# Side-chain replacements in a minibinder against MUS81

The starting design was an 87-residue helical minibinder directed at the crossover junction endonuclease MUS81 from Clastoptera arizonana. All structures and outcomes described here were computed, and none was measured.

Target sequence: MIHFRGDEIVKELKSLGILVEIRKLSVGDFTWICRNSSNQELVLPYIIERKRLDDLAKSIKDGRFHEQKFRLKQCGIPNCIYLVENYKEHLSLPLQTLLQAATNTQIIDNFTVKFTAGYKESIIYLSHLSSLFNNIFSPPTSIGWCCQMTFPLYTIFLLLATA

Starting binder: SFEELLEKIFPPKFLKKFKTSAERKKYLKDQGIDHWDVVFMYWKELLSKLTGDSSQLDKALKDLKKKYGDKEGEEKFKKIRKMMNNN

Folding the sequences together gives this model.
Amino acid sequence: MIHFRGDEIVKELKSLGILVEIRKLSVGDFTWICRNSSNQELVLPYIIERKRLDDLAKSIKDGRFHEQKFRLKQCGIPNCIYLVENYKEHLSLPLQTLLQAATNTQIIDNFTVKFTAGYKESIIYLSHLSSLFNNIFSPPTSIGWCCQMTFPLYTIFLLLATA
Amino acid sequence: SFEELLEKIFPPKFLKKFKTSAERKKYLKDQGIDHWDVVFMYWKELLSKLTGDSSQLDKALKDLKKKYGDKEGEEKFKKIRKMMNNN
């Protein structure tokens, strides 16, 4: 992958029928929100950190790996997904070391670790999650309307962090 | 469901000492605070911290002022934020 920008991800996800916005995030690369007609927003309880294997190797070598995971664990969103994206070029650490770090992230840090074969599969995974969340968190017709509830009609958006 | 979504991120730290939703609602009622005001404000605080954008908190203040009047709405906003913060 020679060049990868947020507007290119947006175009590809939109071509798959996903509503997408670019937002600054203090942690993580992707999350989801629901937004109602009054522009009130609620975050869904899922956040994704995407790590290409070369980025993972660099973060381990320069000591940022554990700090980045700690910040994710402290953000208040309970479901952390660590998306490990394969990378075909030279890696600065042995592959077995990187796979062990990913395994430890799942077992020790209680992240969900998802491996993808590359950029295209990562996009497909994000689109599948967005479709799943639209099914699970669609506005239910059976929820009673109280005077505080302004979220009966909402749309779910995938938020991408700025590059 | 929508309510299940809201509850997965709720309760904030100051309410985690209670085991049931009924206990949390009673505690807040005894403080003169509606449970749903806390739920919505907690979520907006979370998103504000995640994005660095306080616009959803501004909407929360506006909604409380509409519900309770300007003076009481602002007092409840400040009280709820103080309860959610460590300060």
């Amino acid at each position: 992958m020679i060049h990868f920008r947020g507007d290119e991800i947006v175009k590809e996800l939109k071509s798959l029928g996903i509503l997408v916005e670019i937002r600054k995030l203090s942690v993580g690369d992707f999350t989801w929100i629901c937004r109602n007609s009054s522009n009130q927003e609620l975050v869904l309880p899922y956040i994704i950190e995407r790590k290409r294997l070369d980025d993972l190797a660099k973060s381990i070598k320069d000591g940022r790996f554990h700090e980045q995971k700690f910040r994710l664990k402290q953000c208040g969103i309970p479901n952390c997904i660590y998306l490990v994206e394969n990378y075909k070029e030279h890696l600065s650490l042995p592959l077995q070391t990187l796979l062990q770090a990913a395994t430890n992230t799942q077992i020790i840090d209680n992240f969900t670790v998802k491996f993808t074969a590359g950029y295209k599969e990562s996009i497909i995974y994000l689109s599948h999650l967005s479709s799943l969340f639209n099914n699970i968190f669609s506005p239910p017709t059976s929820i009673g309307w109280c005077c505080q509830m302004t979220f009966p009609l909402y749309t779910i958006f995938l938020l991408l962090a700025t590059a | 469901s929508f309510e299940e979504l809201l509850e997965k991120i709720f309760p904030p730290k100051f309410l985690k000492k209670f085991k049931t939703s009924a206990e949390r609602k009673k505690y807040l009622k005894d403080q003169g605070i509606d449970h749903w005001d806390v739920v919505f404000m907690y979520w907006k605080e979370l998103l504000s911290k995640l994005t660095g954008d306080s616009s959803q908190l501004d909407k929360a203040l506006k909604d409380l002022k509409k519900k309770y009047g300007d003076k009481e709405g602002e007092e409840k906003f400040k009280k709820i934020r103080k309860m959610m913060n460590n300060n």

The binder's fourth helix laid F40, W43, L46, L47 and L50 across a surface centred on target strand residues L42 and V43. Its fifth helix hydrogen-bonded to target N39, Q40 and E41, while its N-terminal region touched target P45, F137 and I143. Each mutant was compared with the parent sequence, meaning the best design up to that point.

## 1. D34E and L47I

Binder loop residue D34 had no lasting target contact, while L47 rested against target I33, E41 and V43. The mutant came out far behind in the prediction, with no reliable binding mode. Isoleucine's branch near the backbone may have suited the helix poorly, although D34E could also have contributed.

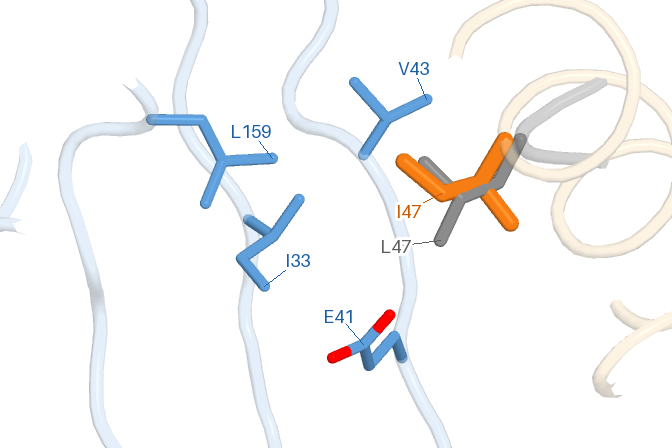
L47I beside target I33, E41 and V43, with the old side chain gray, the new one orange and target residues blue. Here and below, any dashes link polar atoms that lie close in one sampled model; the text follows the consensus of the predictions, so the two can differ.

## 2. L50F and D53E

Binder L50 touched target L25 and T31 and hydrogen-bonded through its backbone to target S26; D53 lay in a loop without steady contact. The modelled interaction got weaker, and the binder's placement became uncertain. An aromatic ring may have crowded the S26 bonding, though neither replacement was tested alone.

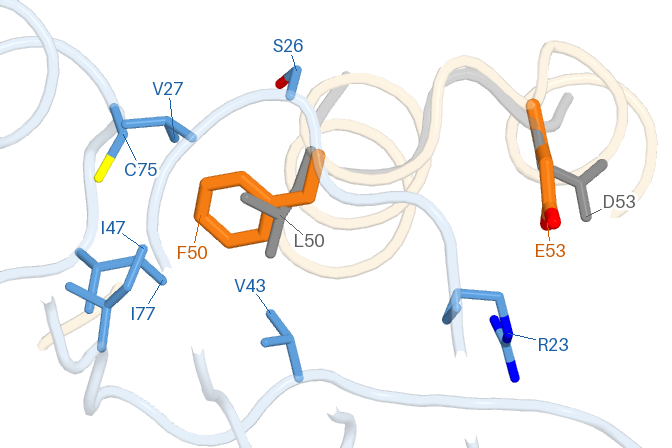
L50F and D53E, with target R23, S26, V27 and V43.

## 3. F40L and T51K

Binder F40 lay against target L42 and F151, whereas T51 only grazed target R23, K24 and L25. Together the replacements were expected to hurt badly, and no dependable complex emerged. Leucine offered less hydrophobic surface, and lysine brought positive charge near basic target residues; either could have been responsible.

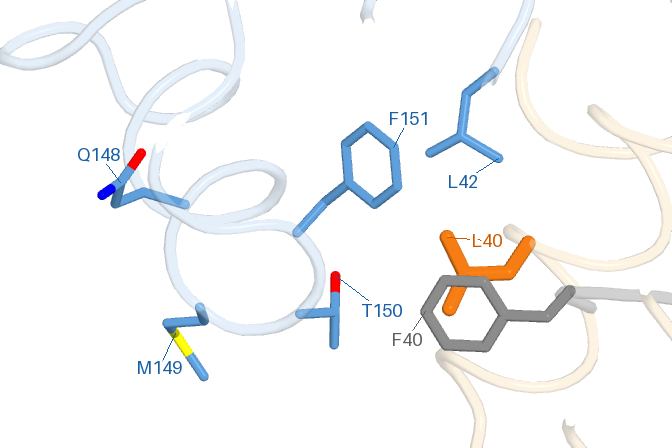
F40L near target L42 and F151.

## 4. W43V and T51E

Binder W43 covered target L42, and T51 sat at the fringe of target R23–L25. This mutant fell far behind in the prediction and lacked a trustworthy pose. Any attraction between glutamate and the basic fringe apparently failed to offset the costs of the pair.

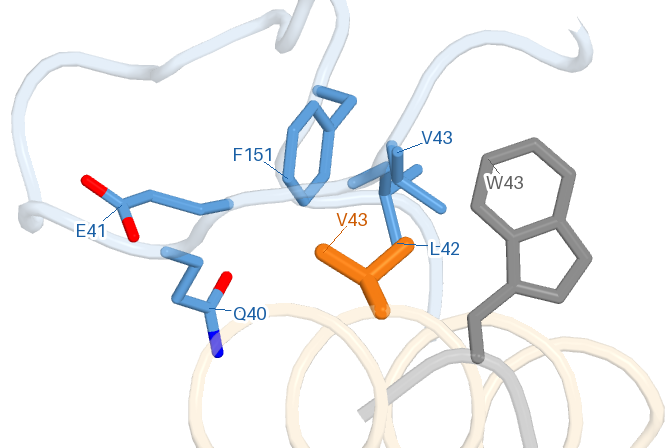
W43V overlaid on the parent's pose, with target E41, L42 and V43.

## 5. L47S and D63M

Binder L47 contacted target I33, E41 and V43, and D63, in the fifth helix, hydrogen-bonded to target Q40. The modelled interaction got stronger, and the mutant became the parent sequence.

The binder shifted. S47 touched target L42 and V43, both S47 and W43 hydrogen-bonded to the V43 backbone, and L50 reached target V43 and I77. Bonds from L50 to target S26 and Q56 to target N39 were lost, and M63 made no steady contact. This mutant alone could not show which replacement mattered.

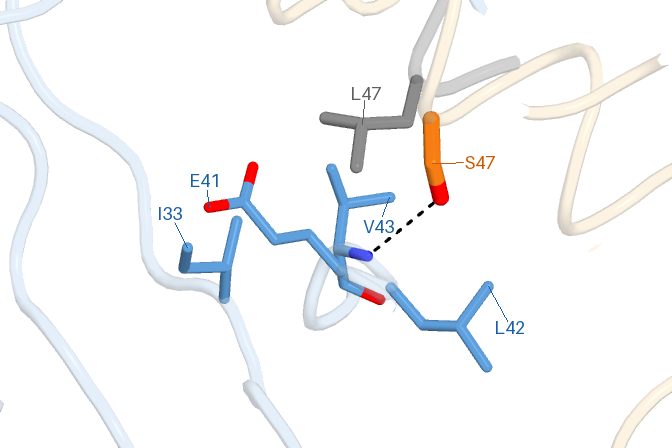
L47S beside target I33, E41, L42 and V43.

## 6. L46F

Binder L46 nestled against target V43, G76 and I77. This single replacement was expected to hurt greatly, leaving no credible placement. The site beside the glycine-containing target loop probably had room for a flexible leucine but not a rigid ring.

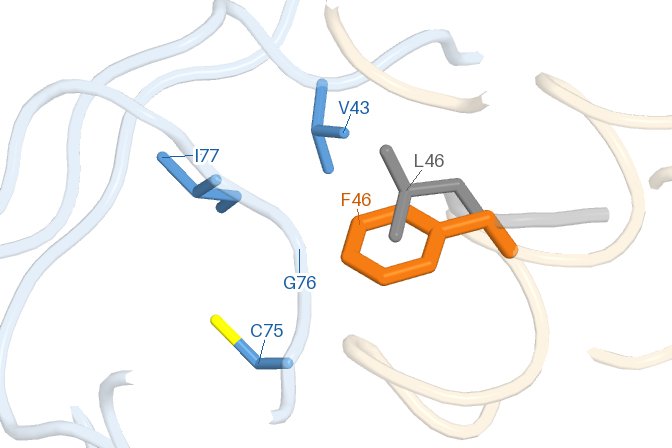
L46F with target V43, G76 and I77.

## 7. F10Y and T51S

Binder loop residue F10 met target V43, P45 and P78, while T51 brushed target R23–L25 and neighbouring strand residues. The modelled interaction became much weaker, and its geometry was unresolved. Tyrosine may have buried a hydroxyl among nonpolar groups, but every mutant that altered T51 had also lost ground.

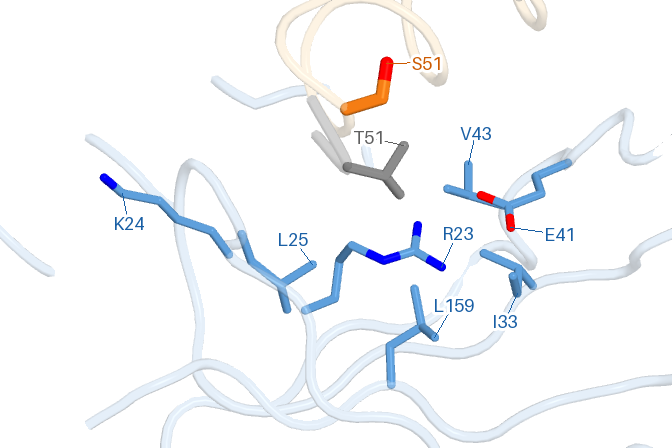
T51S overlaid on the parent's pose, with target R23, K24, L25 and I33.

## 8. F2E and L50K

Binder F2, in the first helix, touched target C146. L50 bonded to the target S26 backbone and sat among target V27, T31, V43, I47 and I77. The prediction put the mutant far behind, without a settled pose. Both replacements put charge at hydrophobic contacts, where shedding water would probably have been costly.

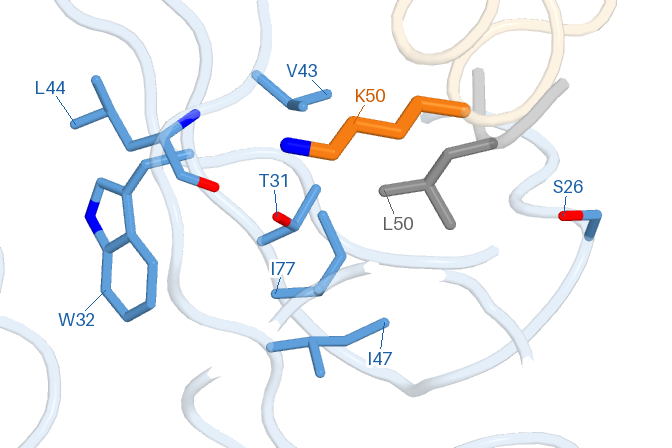
L50K overlaid on the parent's pose, with target S26, T31, V43 and I77.

## 9. S47L

Binder S47 touched target L42 and V43 and hydrogen-bonded to the V43 backbone. With leucine restored, the mutant came out about level in the prediction, so the parent sequence stayed.

The binder moved again, and L47 recovered target I33, E41 and V43. L50 regained its bond to target S26, while W43 lost its bond to target V43. The two arrangements seemed comparable, which pointed to D63M as the source of the earlier gain, although its contacts did not explain why.

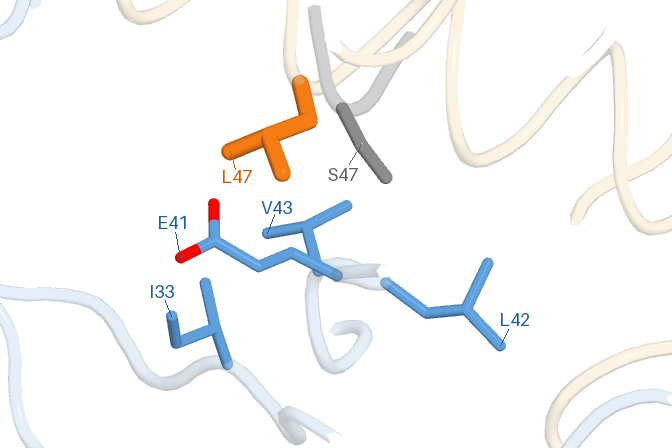
S47L with target I33, E41, L42 and V43.

## 10. L5V and S47V

Binder L5 leaned on target I143, and S47 bonded to the target V43 backbone. The pair was expected to hurt, and no firm placement was found. Valine, like isoleucine earlier, put a β-branched residue at binder position 47, possibly straining the helix, though shortening L5 may also have counted.

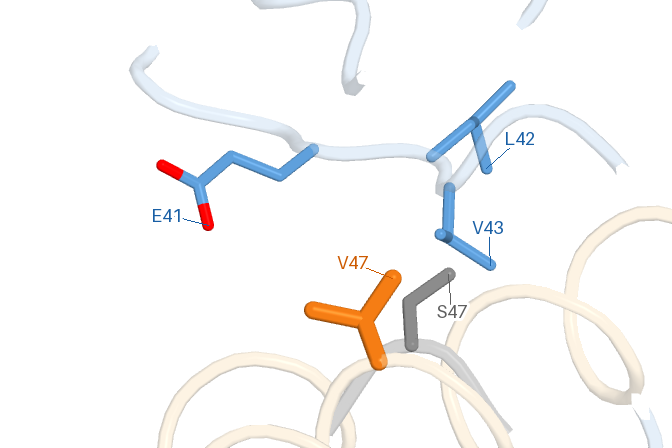
S47V beside target E41, L42 and V43.

## 11. F2Y and W43S

Binder F2 contacted target C146, while W43 covered target L42 and bonded to the V43 backbone. The modelled interaction weakened sharply, with no convincing complex. Serine may have been too short to serve that strand, but the added tyrosine hydroxyl could not be ruled out.

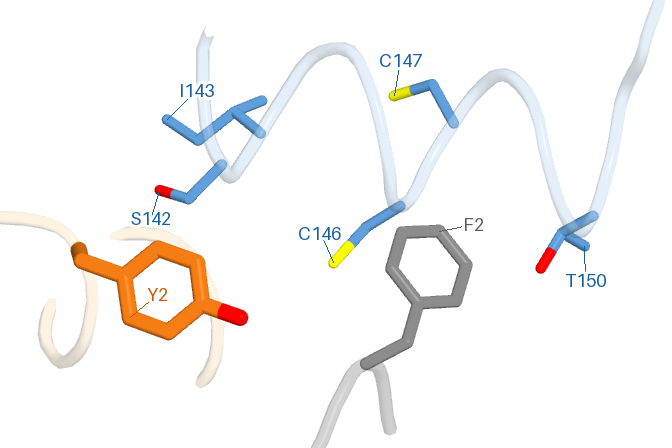
F2Y overlaid on the parent's pose, with target I143, C146 and C147.

## 12. W43N

Binder W43 lay over target L42, hydrogen-bonded to the V43 backbone. This mutant came out ahead in the prediction and became the parent sequence.

N43 kept both interactions and also touched target V43. As the binder resettled, F2 reached target C34 and Y154, L5 reached target Y46, and S47 largely withdrew. The compact amide probably satisfied the strand's backbone while allowing a closer fit elsewhere, so bulk was apparently unnecessary here.

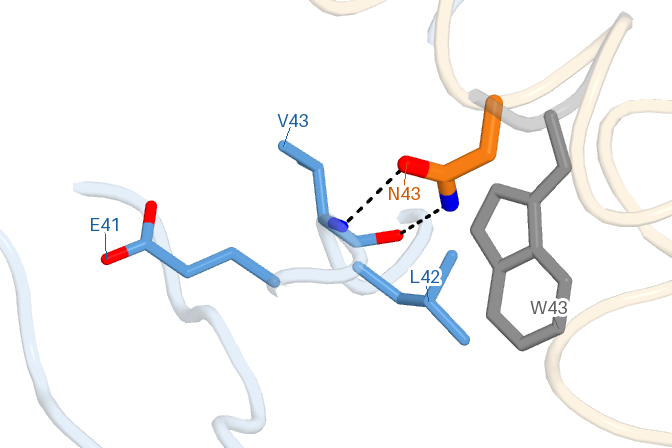
W43N against target E41, L42 and V43.

## 13. L6K and K49Q

Binder L6 rested on target L42, and K49 bonded through its backbone to target S26. The replacements were expected to hurt severely, and the pose was no longer dependable. Since glutamine retained the same backbone, charge against L42 was the likelier, though unproven, cause.

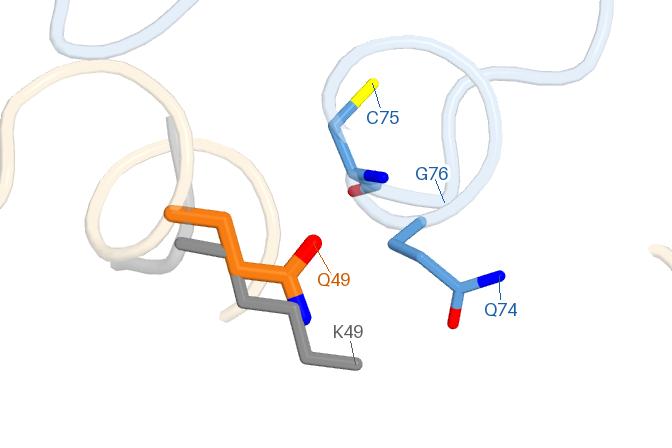
K49Q near target Q74, C75 and G76.

## 14. W36S and N43S

Binder W36, in the fourth helix, spanned target L42, W145, T150 and F151, while N43 bonded to the target V43 backbone. The mutant finished far behind in the prediction, with no clear binding mode. The serines may have cost both a broad hydrophobic contact and the amide's reach.

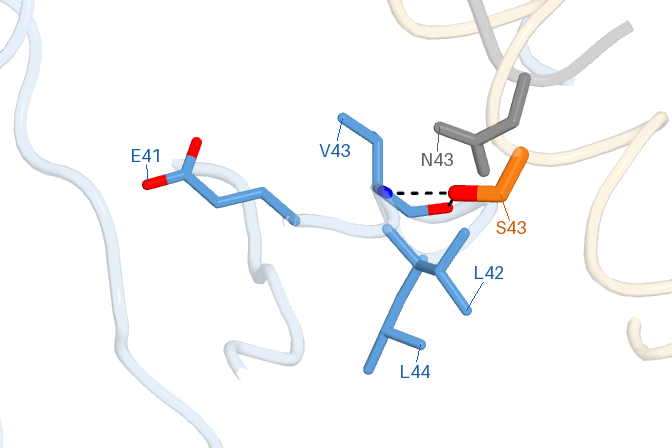
N43S beside target L42, V43 and L44.

## 15. S47L and K59L

Binder S47 now only skimmed target V43, and K59, in the fifth helix, had no persistent contact. The modelled interaction got much stronger, making this the new parent sequence.

L47 met target E41, and L59 met target Q40, probably covering the nonpolar stems of those polar side chains. Binder K44 gained a hydrogen bond to target Q40 and contact with L42, and L5 reached target I136, while L50 left target V43 and I77. S47L had been neutral before, but in a different parent, so the credit could not be divided.

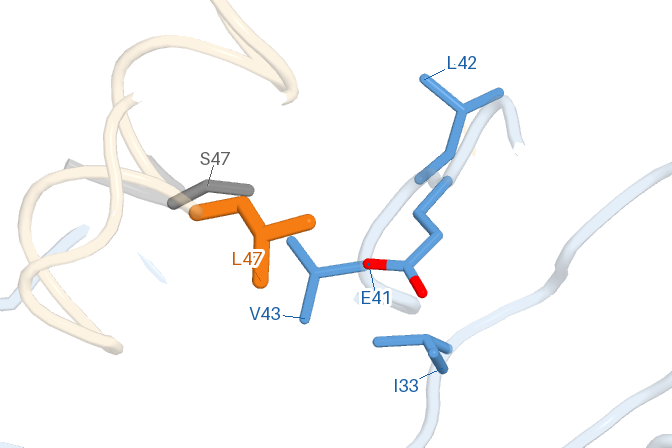
S47L with target I33, E41, L42 and V43.

## 16. K67I

Binder K67, in the fifth helix, made glancing contact with target C147. The modelled interaction was essentially unchanged, and the parent sequence was kept. I67 lay against target W145, a contact perhaps too peripheral to matter.

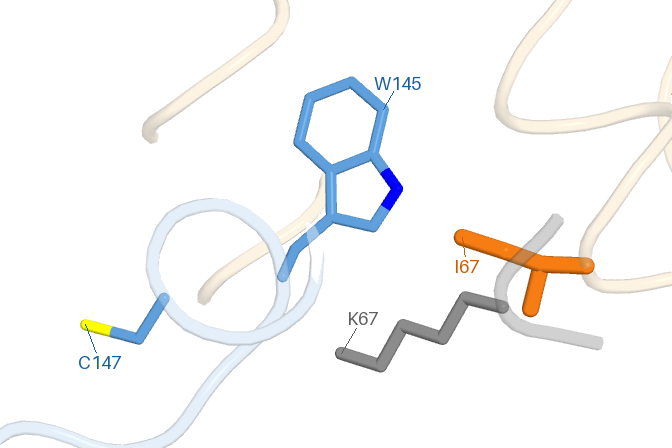
K67I near target W145 and C147.

## What the predictions favored

Mutant 15 was the best design, far ahead of the start in the prediction and with a confidently modelled interface. It carried W43N, K59L and D63M, with leucine restored at position 47 and M63 now touching target M149.

Final binder: SFEELLEKIFPPKFLKKFKTSAERKKYLKDQGIDHWDVVFMYNKELLSKLTGDSSQLDLALKMLKKKYGDKEGEEKFKKIRKMMNNN

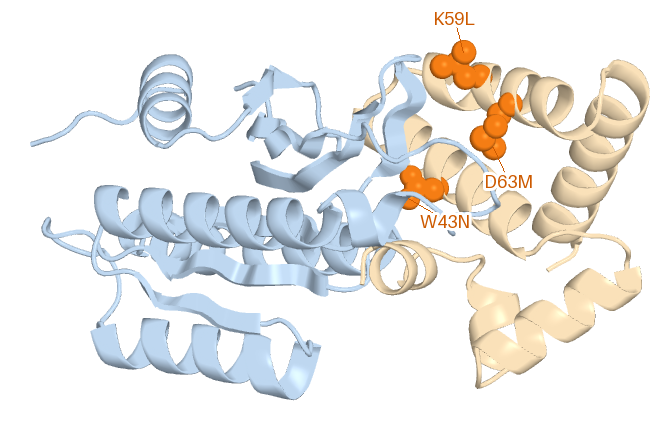
The final complex, with the target pale blue, the binder pale orange and side chains that differ from the start as orange spheres.

The predictions favored a binder that both covered and hydrogen-bonded to the target's Q40–V43 strand. Binder N43 engaged the V43 backbone, K44 and Q56 bonded around Q40 and E41, and L47 and L59 lay against those two side chains. Methionine appeared preferable to aspartate at binder position 63.

Hydrophobic support came from binder L6 and F40 on target L42, W36 on target W145, and F2, L5 and I9 around target C34, P45 and F137. Binder L46 fitted beside target G76 and I77, and L50 held target S26 through its backbone.

The clearest thing to avoid was phenylalanine at binder position 46. On the less certain evidence of paired replacements, the predictions also disfavored charge at binder positions 2, 6 and 50, smaller residues at 36 and 40, serine or valine at 43, β-branching at 47, and replacing T51.